# Editing a minibinder against cell division inhibitor SulA

Target, SulA from the Terrabacteria group: MLTVRVETEIDATAERCFDLARSQRAHVQSAVATQERIVSGPAHDLLEPGDEVTFEARHLGKTQQLVARIVEMDRPRSFVDEQVNGAFRTLRHVHRFEGIENGTRMVDELMLEAPFGVAGRIAERLFLGGYMKRFLRSRARHLKRMAESGSGLP

Starting binder: DLEEVFKEYDLNEKEKKILKKAVKLKEENGDDDDDNFEVDKDAAKAFLAVFGKKNDKFYFFFYYFFFFD

The predicted pose of the binder on its target:
Amino acid sequence: MLTVRVETEIDATAERCFDLARSQRAHVQSAVATQERIVSGPAHDLLEPGDEVTFEARHLGKTQQLVARIVEMDRPRSFVDEQVNGAFRTLRHVHRFEGIENGTRMVDELMLEAPFGVAGRIAERLFLGGYMKRFLRSRARHLKRMAESGSGLP
Amino acid sequence: DLEEVFKEYDLNEKEKKILKKAVKLKEENGDDDDDNFEVDKDAAKAFLAVFGKKNDKFYFFFYYFFFFD
Repeated sequence: MLTVRVETEIDATAERCFDLARSQRAHVQSAVATQERIVSGPAHDLLEPGDEVTFEARHLGKTQQLVARIVEMDRPRSFVDEQVNGAFRTLRHVHRFEGIENGTRMVDELMLEAPFGVAGRIAERLFLGGYMKRFLRSRARHLKRMAESGSGLP
Repeated sequence: DLEEVFKEYDLNEKEKKILKKAVKLKEENGDDDDDNFEVDKDAAKAFLAVFGKKNDKFYFFFYYFFFFD
């Protein structure tokens, strides 16, 4: 099992950061660089416990999907989502938001298991840790920009 | 770990050499894996070169890797 942790300091309230992190509209704005999009999700913008969202990305001429579900939430301190269906054997993402003197410390912890037995263990060792950390950092930077810009919060 | 992979997937000498080289390079550069995107990208290519022909599902690992800026 591979664990990745990224911390980001954001000049905005914990409530604002929390709601941006669970916003379907905010995710769409941040996904341009990754060519991801939301294919399916609840009609309400802010995800709640039990909600499932289907993300889709295209690569190598094939469409790939990830179904994630919100499994825990304690607003504005934390929420957790997990893969229901997708590329990994298991995937769990813990989002934490701690108030600090001049804003919020956002912590993203991602826990994953690659599929394919021993070959998956090699992938985890060789590149998945760095890749997922860069992925989380990129998403955190986009969220930080949105939070600090004061743009249309949910 | 490598020896189990070599046996399970019946890797030829070229494939073994590719994987051994990728693991060695990663170990030599492991301290700065956050800032070594090119090393991780090269490792991902090596992995795909060995395993991609054996199972198309291994390509799932790479859509985030090759489209991430």

All structures and effects here come from comparing computationally predicted interfaces, not from measurement.

## Binder helices 2 and 3 and the loop between them

Mutant 1 combines Phe37Leu and Ala43Thr in helix 3, where Phe37 packs on target Arg134 and Ala43 on target Leu126. Relative to the starting design, the predicted interaction is weaker. The complex cannot be modelled reliably, so no contacts explain why, and both edits are dropped.

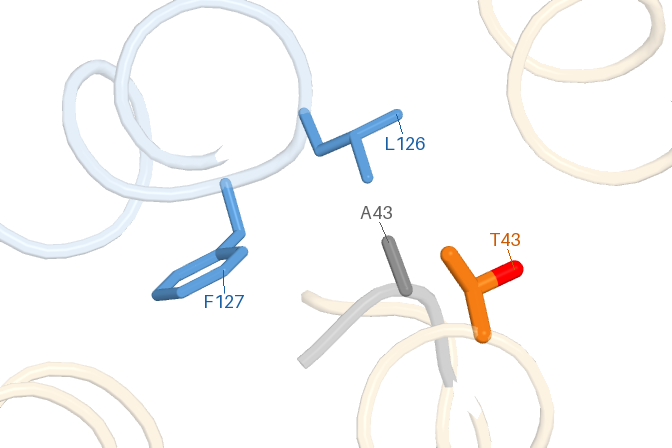
Ala43Thr laid onto the earlier pose near target Leu126 and Phe127, with the old side chain gray, the new one orange and target residues blue. Here and below, any dashes link polar atoms that lie close in one sampled model; only those that persist from model to model count as bonds in the text.

Mutant 2 pairs Glu27Asp with Asp56Pro. Glu27 forms a salt bridge with target Arg125, while Asp56 has no lasting contact. Swapped into the working design, the edits leave predicted binding about level and are not kept. The shorter Asp27 still reaches Arg125, suggesting that either acid serves.

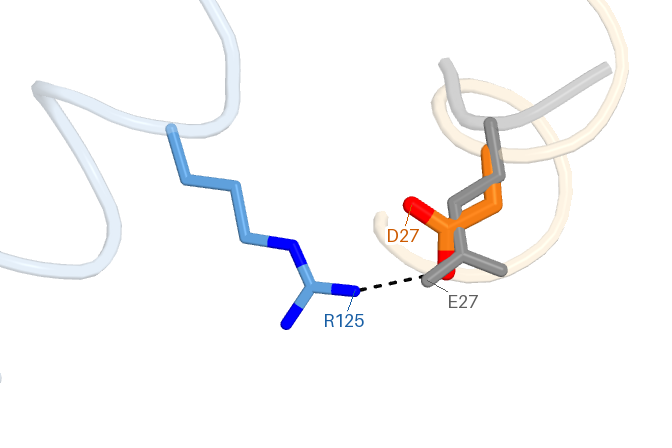
Glu27Asp beside target Arg125.

## Binder helix 4 and scattered contacts

Mutant 3 carries Asp34Thr and Phe67Ser. Loop residue Asp34 pairs with target Lys133 and Arg137, and Phe67 rests on target His59. Predicted affinity shows no real departure from the working design, which stays. Thr34 loses the salt bridges and Ser67 touches target Thr34, so the old contacts seem dispensable here.

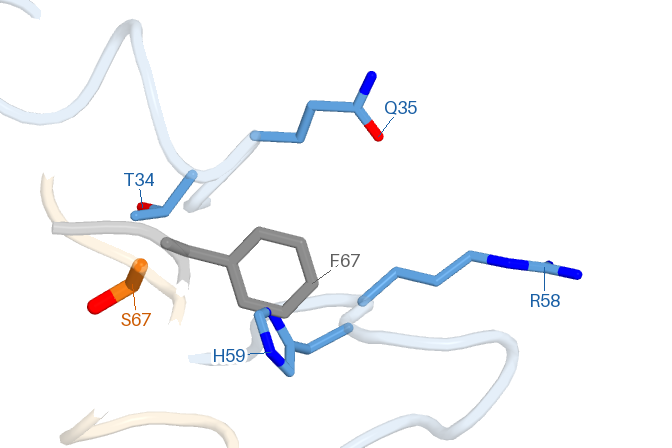
Phe67Ser near target Thr34, Arg58 and His59.

Mutant 4 introduces Phe61Trp and Phe65Tyr. Phe61 packs on target Phe116, Phe127 and Leu128, and Phe65 packs and hydrogen-bonds at target Tyr131. The variant is expected to bind about as strongly and is set aside. The binder shifts: Trp61 meets target Ala87, Ala114, Pro115, Phe116 and Ala123, and Tyr65 hydrogen-bonds to Ala87's backbone. Lost salt bridges to target Arg134 and Arg137 may offset these gains.

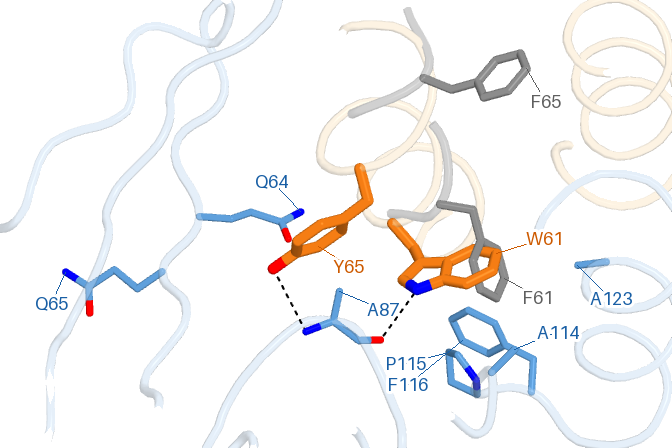
Phe61Trp and Phe65Tyr near target Ala87 and Phe116, with the old binder laid onto the new pose.

Mutant 5 joins Lys26Val and Tyr63Ser, replacing residues that lie against target Leu126 and His59, respectively. The pair makes the modelled interaction weaker and is dropped. No dependable pose emerges, leaving the cause open.

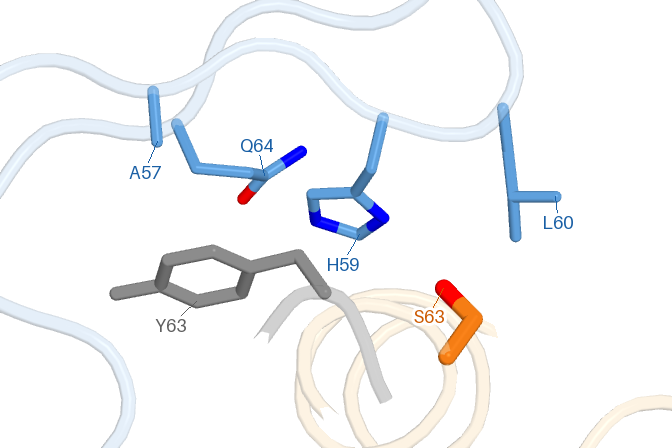
Tyr63Ser laid onto the earlier pose near target His59 and Leu60.

Mutant 6 repeats Tyr63Ser, now with Tyr64Phe. Tyr63 contacts target His59, and Tyr64 packs and hydrogen-bonds at target Tyr131. The edits scarcely alter predicted binding and are not retained. Ser63 has no steady partner, while Phe64 moves to target Ala57 and His59. Since serine is tolerated here, Lys26Val becomes the likelier problem in mutant 5.

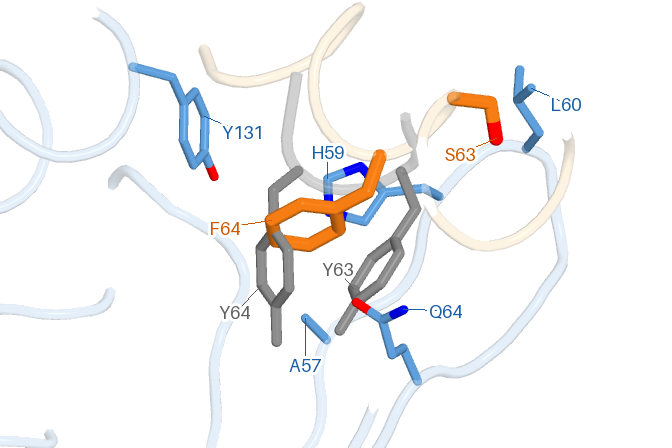
Tyr64Phe and Tyr63Ser near target Ala57, His59 and Tyr131, with the old binder laid onto the new pose.

Mutant 7 changes both ends with Glu4Arg and Asp69Ile. Glu4 lies on target Val118, while Asp69 has no stable contact. Computed affinity stays near that of the working design, which stands. In a shifted pose, Arg4 only grazes Val118 and Ile69 reaches target Tyr131, perhaps an even trade.

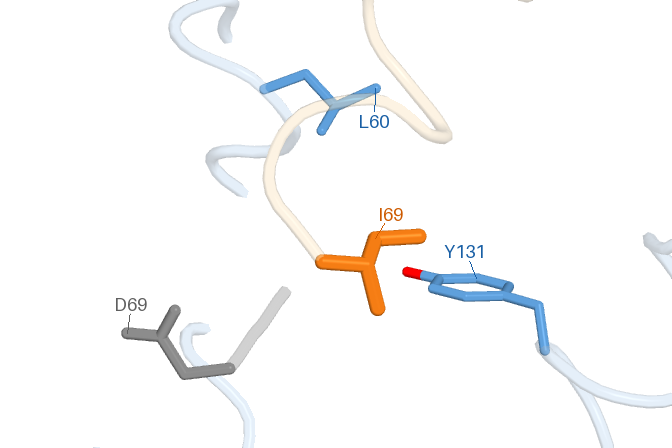
Asp69Ile near target Leu60 and Tyr131, with the old binder laid onto the new pose.

## Around target Leu126 and Arg134

Mutant 8 combines Glu27Leu and Ala43Met, at the salt bridge to target Arg125 and the contact with target Leu126. The variant is predicted to bind less strongly and is discarded. Its pose is uncertain, and either lost charge or added bulk could be responsible.

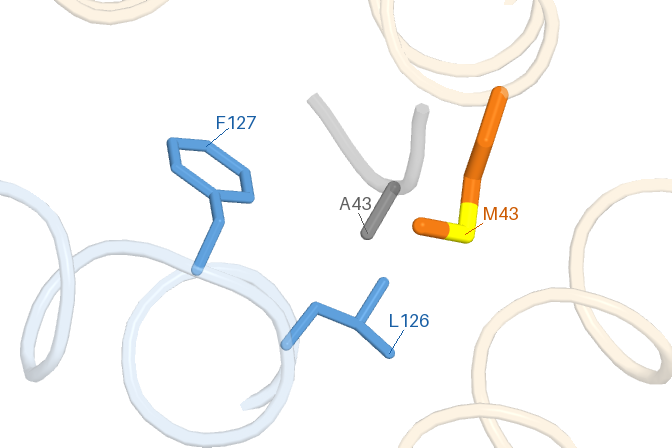
Ala43Met laid onto the earlier pose near target Leu126 and Phe127.

Mutant 9 pairs Asn36Tyr with Ala43Ile. Loop residue Asn36 brushes target Arg134, and Ala43 sits against target Leu126. The predicted interaction is weaker, again without a trustworthy pose, and neither edit stays. Every larger residue tried at 43 accompanies a decline, suggesting a tight space, though none is tested alone.

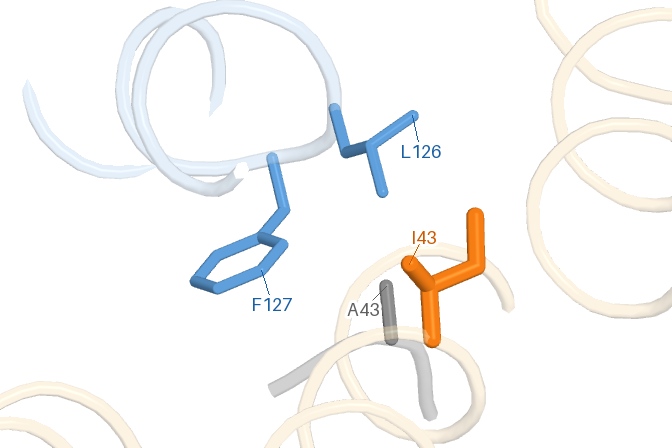
Ala43Ile near target Leu126 and Phe127.

## Around target Val118 and Arg121

Mutant 10 carries Val5Ala and Phe37Leu. Val5 in helix 1 packs on target Val118 and Ile122, and Phe37 on target Arg134. Together the edits boost predicted binding, and this becomes the working design. Ala5 retains Val118, Leu37 retains Arg134, and binder Asp1 and Glu4 gain salt bridges to target Arg121. The smaller alanine may let helix 1 settle closer, though credit cannot be divided. The tolerance for Leu37 also points to Ala43Thr as mutant 1's liability.

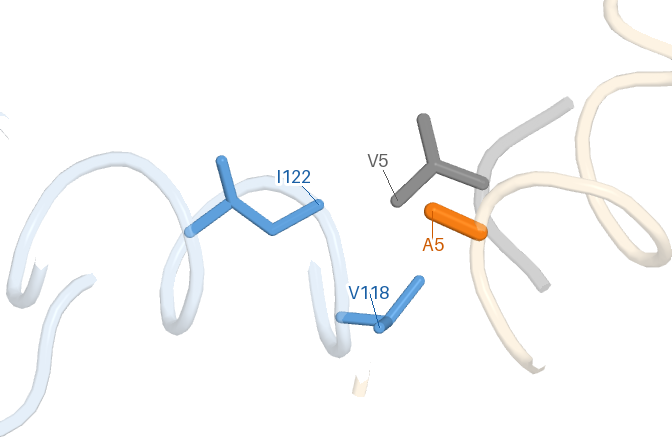
Val5Ala beside target Val118 and Ile122.

Mutant 11 introduces Asp1Pro and Asp69Glu. Asp1 touches target Val118 and pairs with Arg121, while Asp69 has no regular partner. Modelled affinity is essentially unchanged, and the edits are left behind. Pro1 only skims the target, Glu69 stays free, and binder Glu4 also loses Arg121. Those salt bridges may therefore matter little, or new helix 4 packing may compensate.

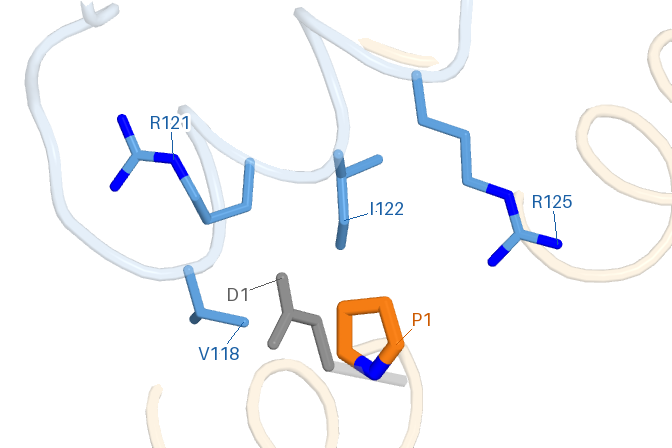
Asp1Pro near target Val118, Arg121, Ile122 and Arg125.

## Around target His59, Phe116 and Tyr131

Mutant 12 combines Tyr63Ser and Phe68Leu. Tyr63 now packs on target His59 and Leu60, and Phe68 on target Phe135. The variant is expected to bind more strongly and becomes the working design. Ser63 hydrogen-bonds to His59, and Leu68 lightly touches target Tyr131 and Phe135. Binder Phe61 gains target Phe88, and binder Phe62 gains target Ala114 and Ala123. Shedding bulk may seat helix 4 better, though serine brings no gain in earlier pairings.

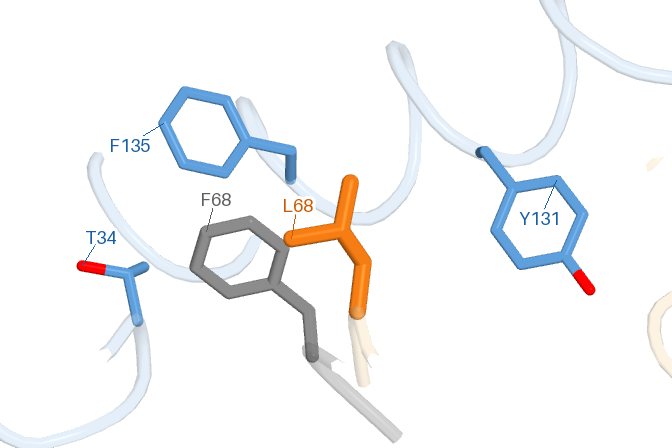
Phe68Leu near target Thr34, Tyr131 and Phe135.

Mutant 13 has the single edit Phe66Met, at a residue in marginal contact with target Tyr131. It makes the predicted interaction stronger and is carried forward. Met66 packs against Tyr131, and binder Phe60 gains target Leu60. Flexible methionine probably fits this ring better than rigid phenylalanine does.

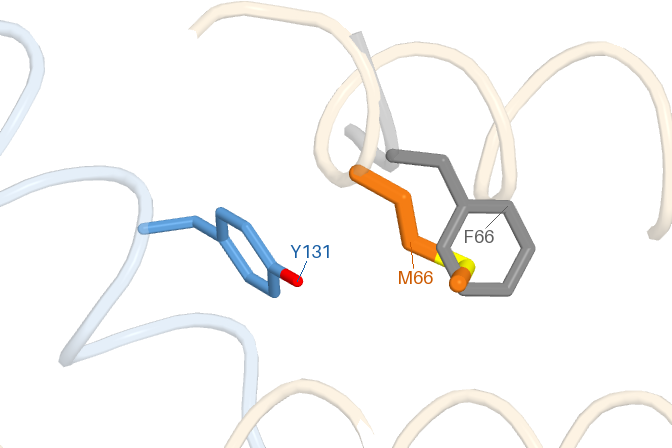
Phe66Met beside target Tyr131.

Mutant 14 pairs Phe58Gln with Leu68Val. Phe58 covers target Phe116 and Ala119, and Leu68 now rests on target Phe135. The edits leave computed binding much the same and are not kept. Gln58 holds only Phe116 and Val68 moves to target Tyr131, suggesting that position 58 needs no aromatic ring.

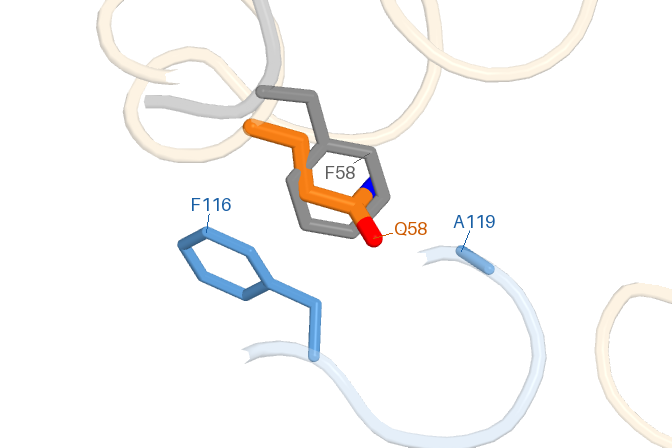
Phe58Gln near target Phe116 and Ala119.

## Around target Phe127 and Gly130

Mutant 15 carries Asp35Tyr and Asp40Trp. Both aspartates form salt bridges with target Arg134. Asp35 also pairs with target Arg137, and Asp40 packs on target Phe127 and Tyr131. Predicted affinity falls far below the working design's, and both edits are dropped. Tyr35 touches target Gly130, Trp40 covers Phe127, Gly130 and Tyr131, and the salt bridges vanish. Losing both charges, or crowding two large rings at Gly130, may explain the fall.

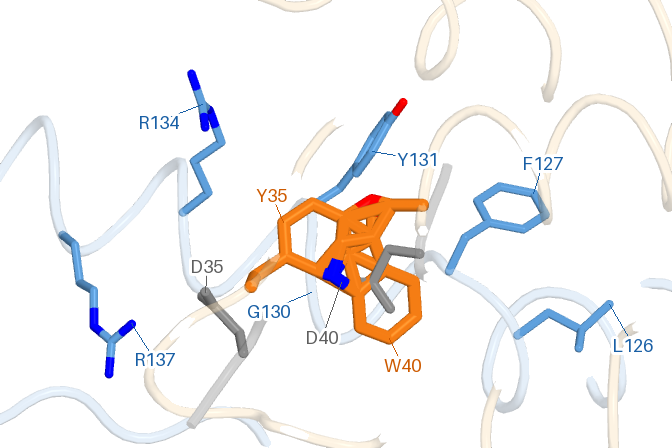
Asp40Trp and Asp35Tyr near target Phe127, Gly130, Tyr131, Arg134 and Arg137.

Mutant 16 combines Asp40Leu and Phe58Ile. Asp40 contacts target Phe127, Tyr131 and Arg134, and Phe58 contacts target Phe116 and Ala119. The variant is predicted to bind more strongly, and both edits are kept. Ile58 retains Phe116. Leu40 touches the same residues as Trp40, but binder Asp35 remains and gains a backbone hydrogen bond with Arg134. A moderate hydrophobic side chain plausibly suits this patch, although neither edit is isolated.

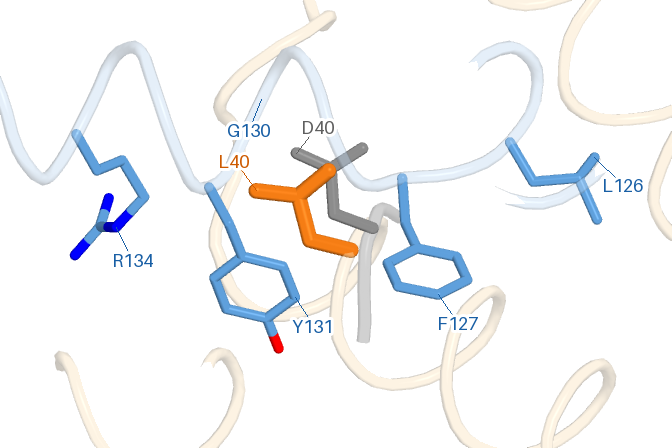
Asp40Leu near target Phe127, Gly130, Tyr131 and Arg134.

## What SulA wants from a binder

Mutant 16 is the best design overall, with far better predicted binding than the start. It carries Val5Ala, Phe37Leu, Asp40Leu, Phe58Ile, Tyr63Ser, Phe66Met and Phe68Leu.

Final binder: DLEEAFKEYDLNEKEKKILKKAVKLKEENGDDDDDNLEVLKDAAKAFLAVFGKKNDKIYFFFSYFMFLD

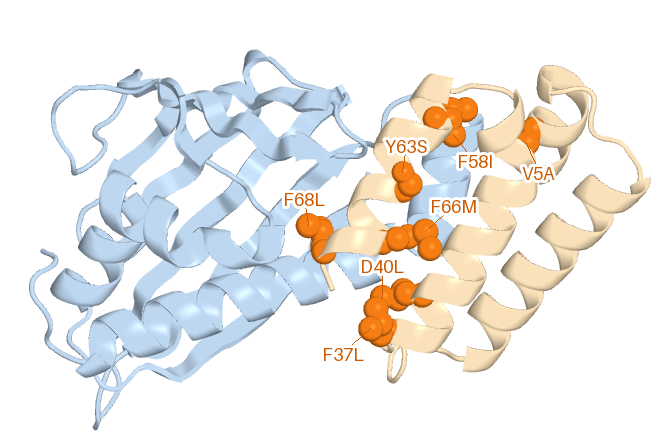
The final complex, with the target pale blue, the binder pale orange and side chains changed from the start as orange spheres.

The predictions favor hydrophobic cover of the target from Phe116 to Tyr131. Binder Phe47, Phe51, Phe61, Phe62 and Phe65 supply aromatic packing, while Phe60 and Tyr64 lie against target His59. Around these, the models prefer less bulky side chains: alanine at binder positions 5 and 43, aliphatic residues at 37, 40, 58 and 68, and serine at 63 to hydrogen-bond with His59. Only methionine at 66 shows its benefit in isolation.

Acidic binder residues at 1, 4, 27, 34 and 35 complement the target's arginines and lysine, though the salt bridges from 1, 4 and 34 appear expendable. On the evidence of paired edits, the predictions argue against enlarging Ala43, placing valine at 26 or leucine at 27, and replacing both Asp35 and Asp40 with large aromatics.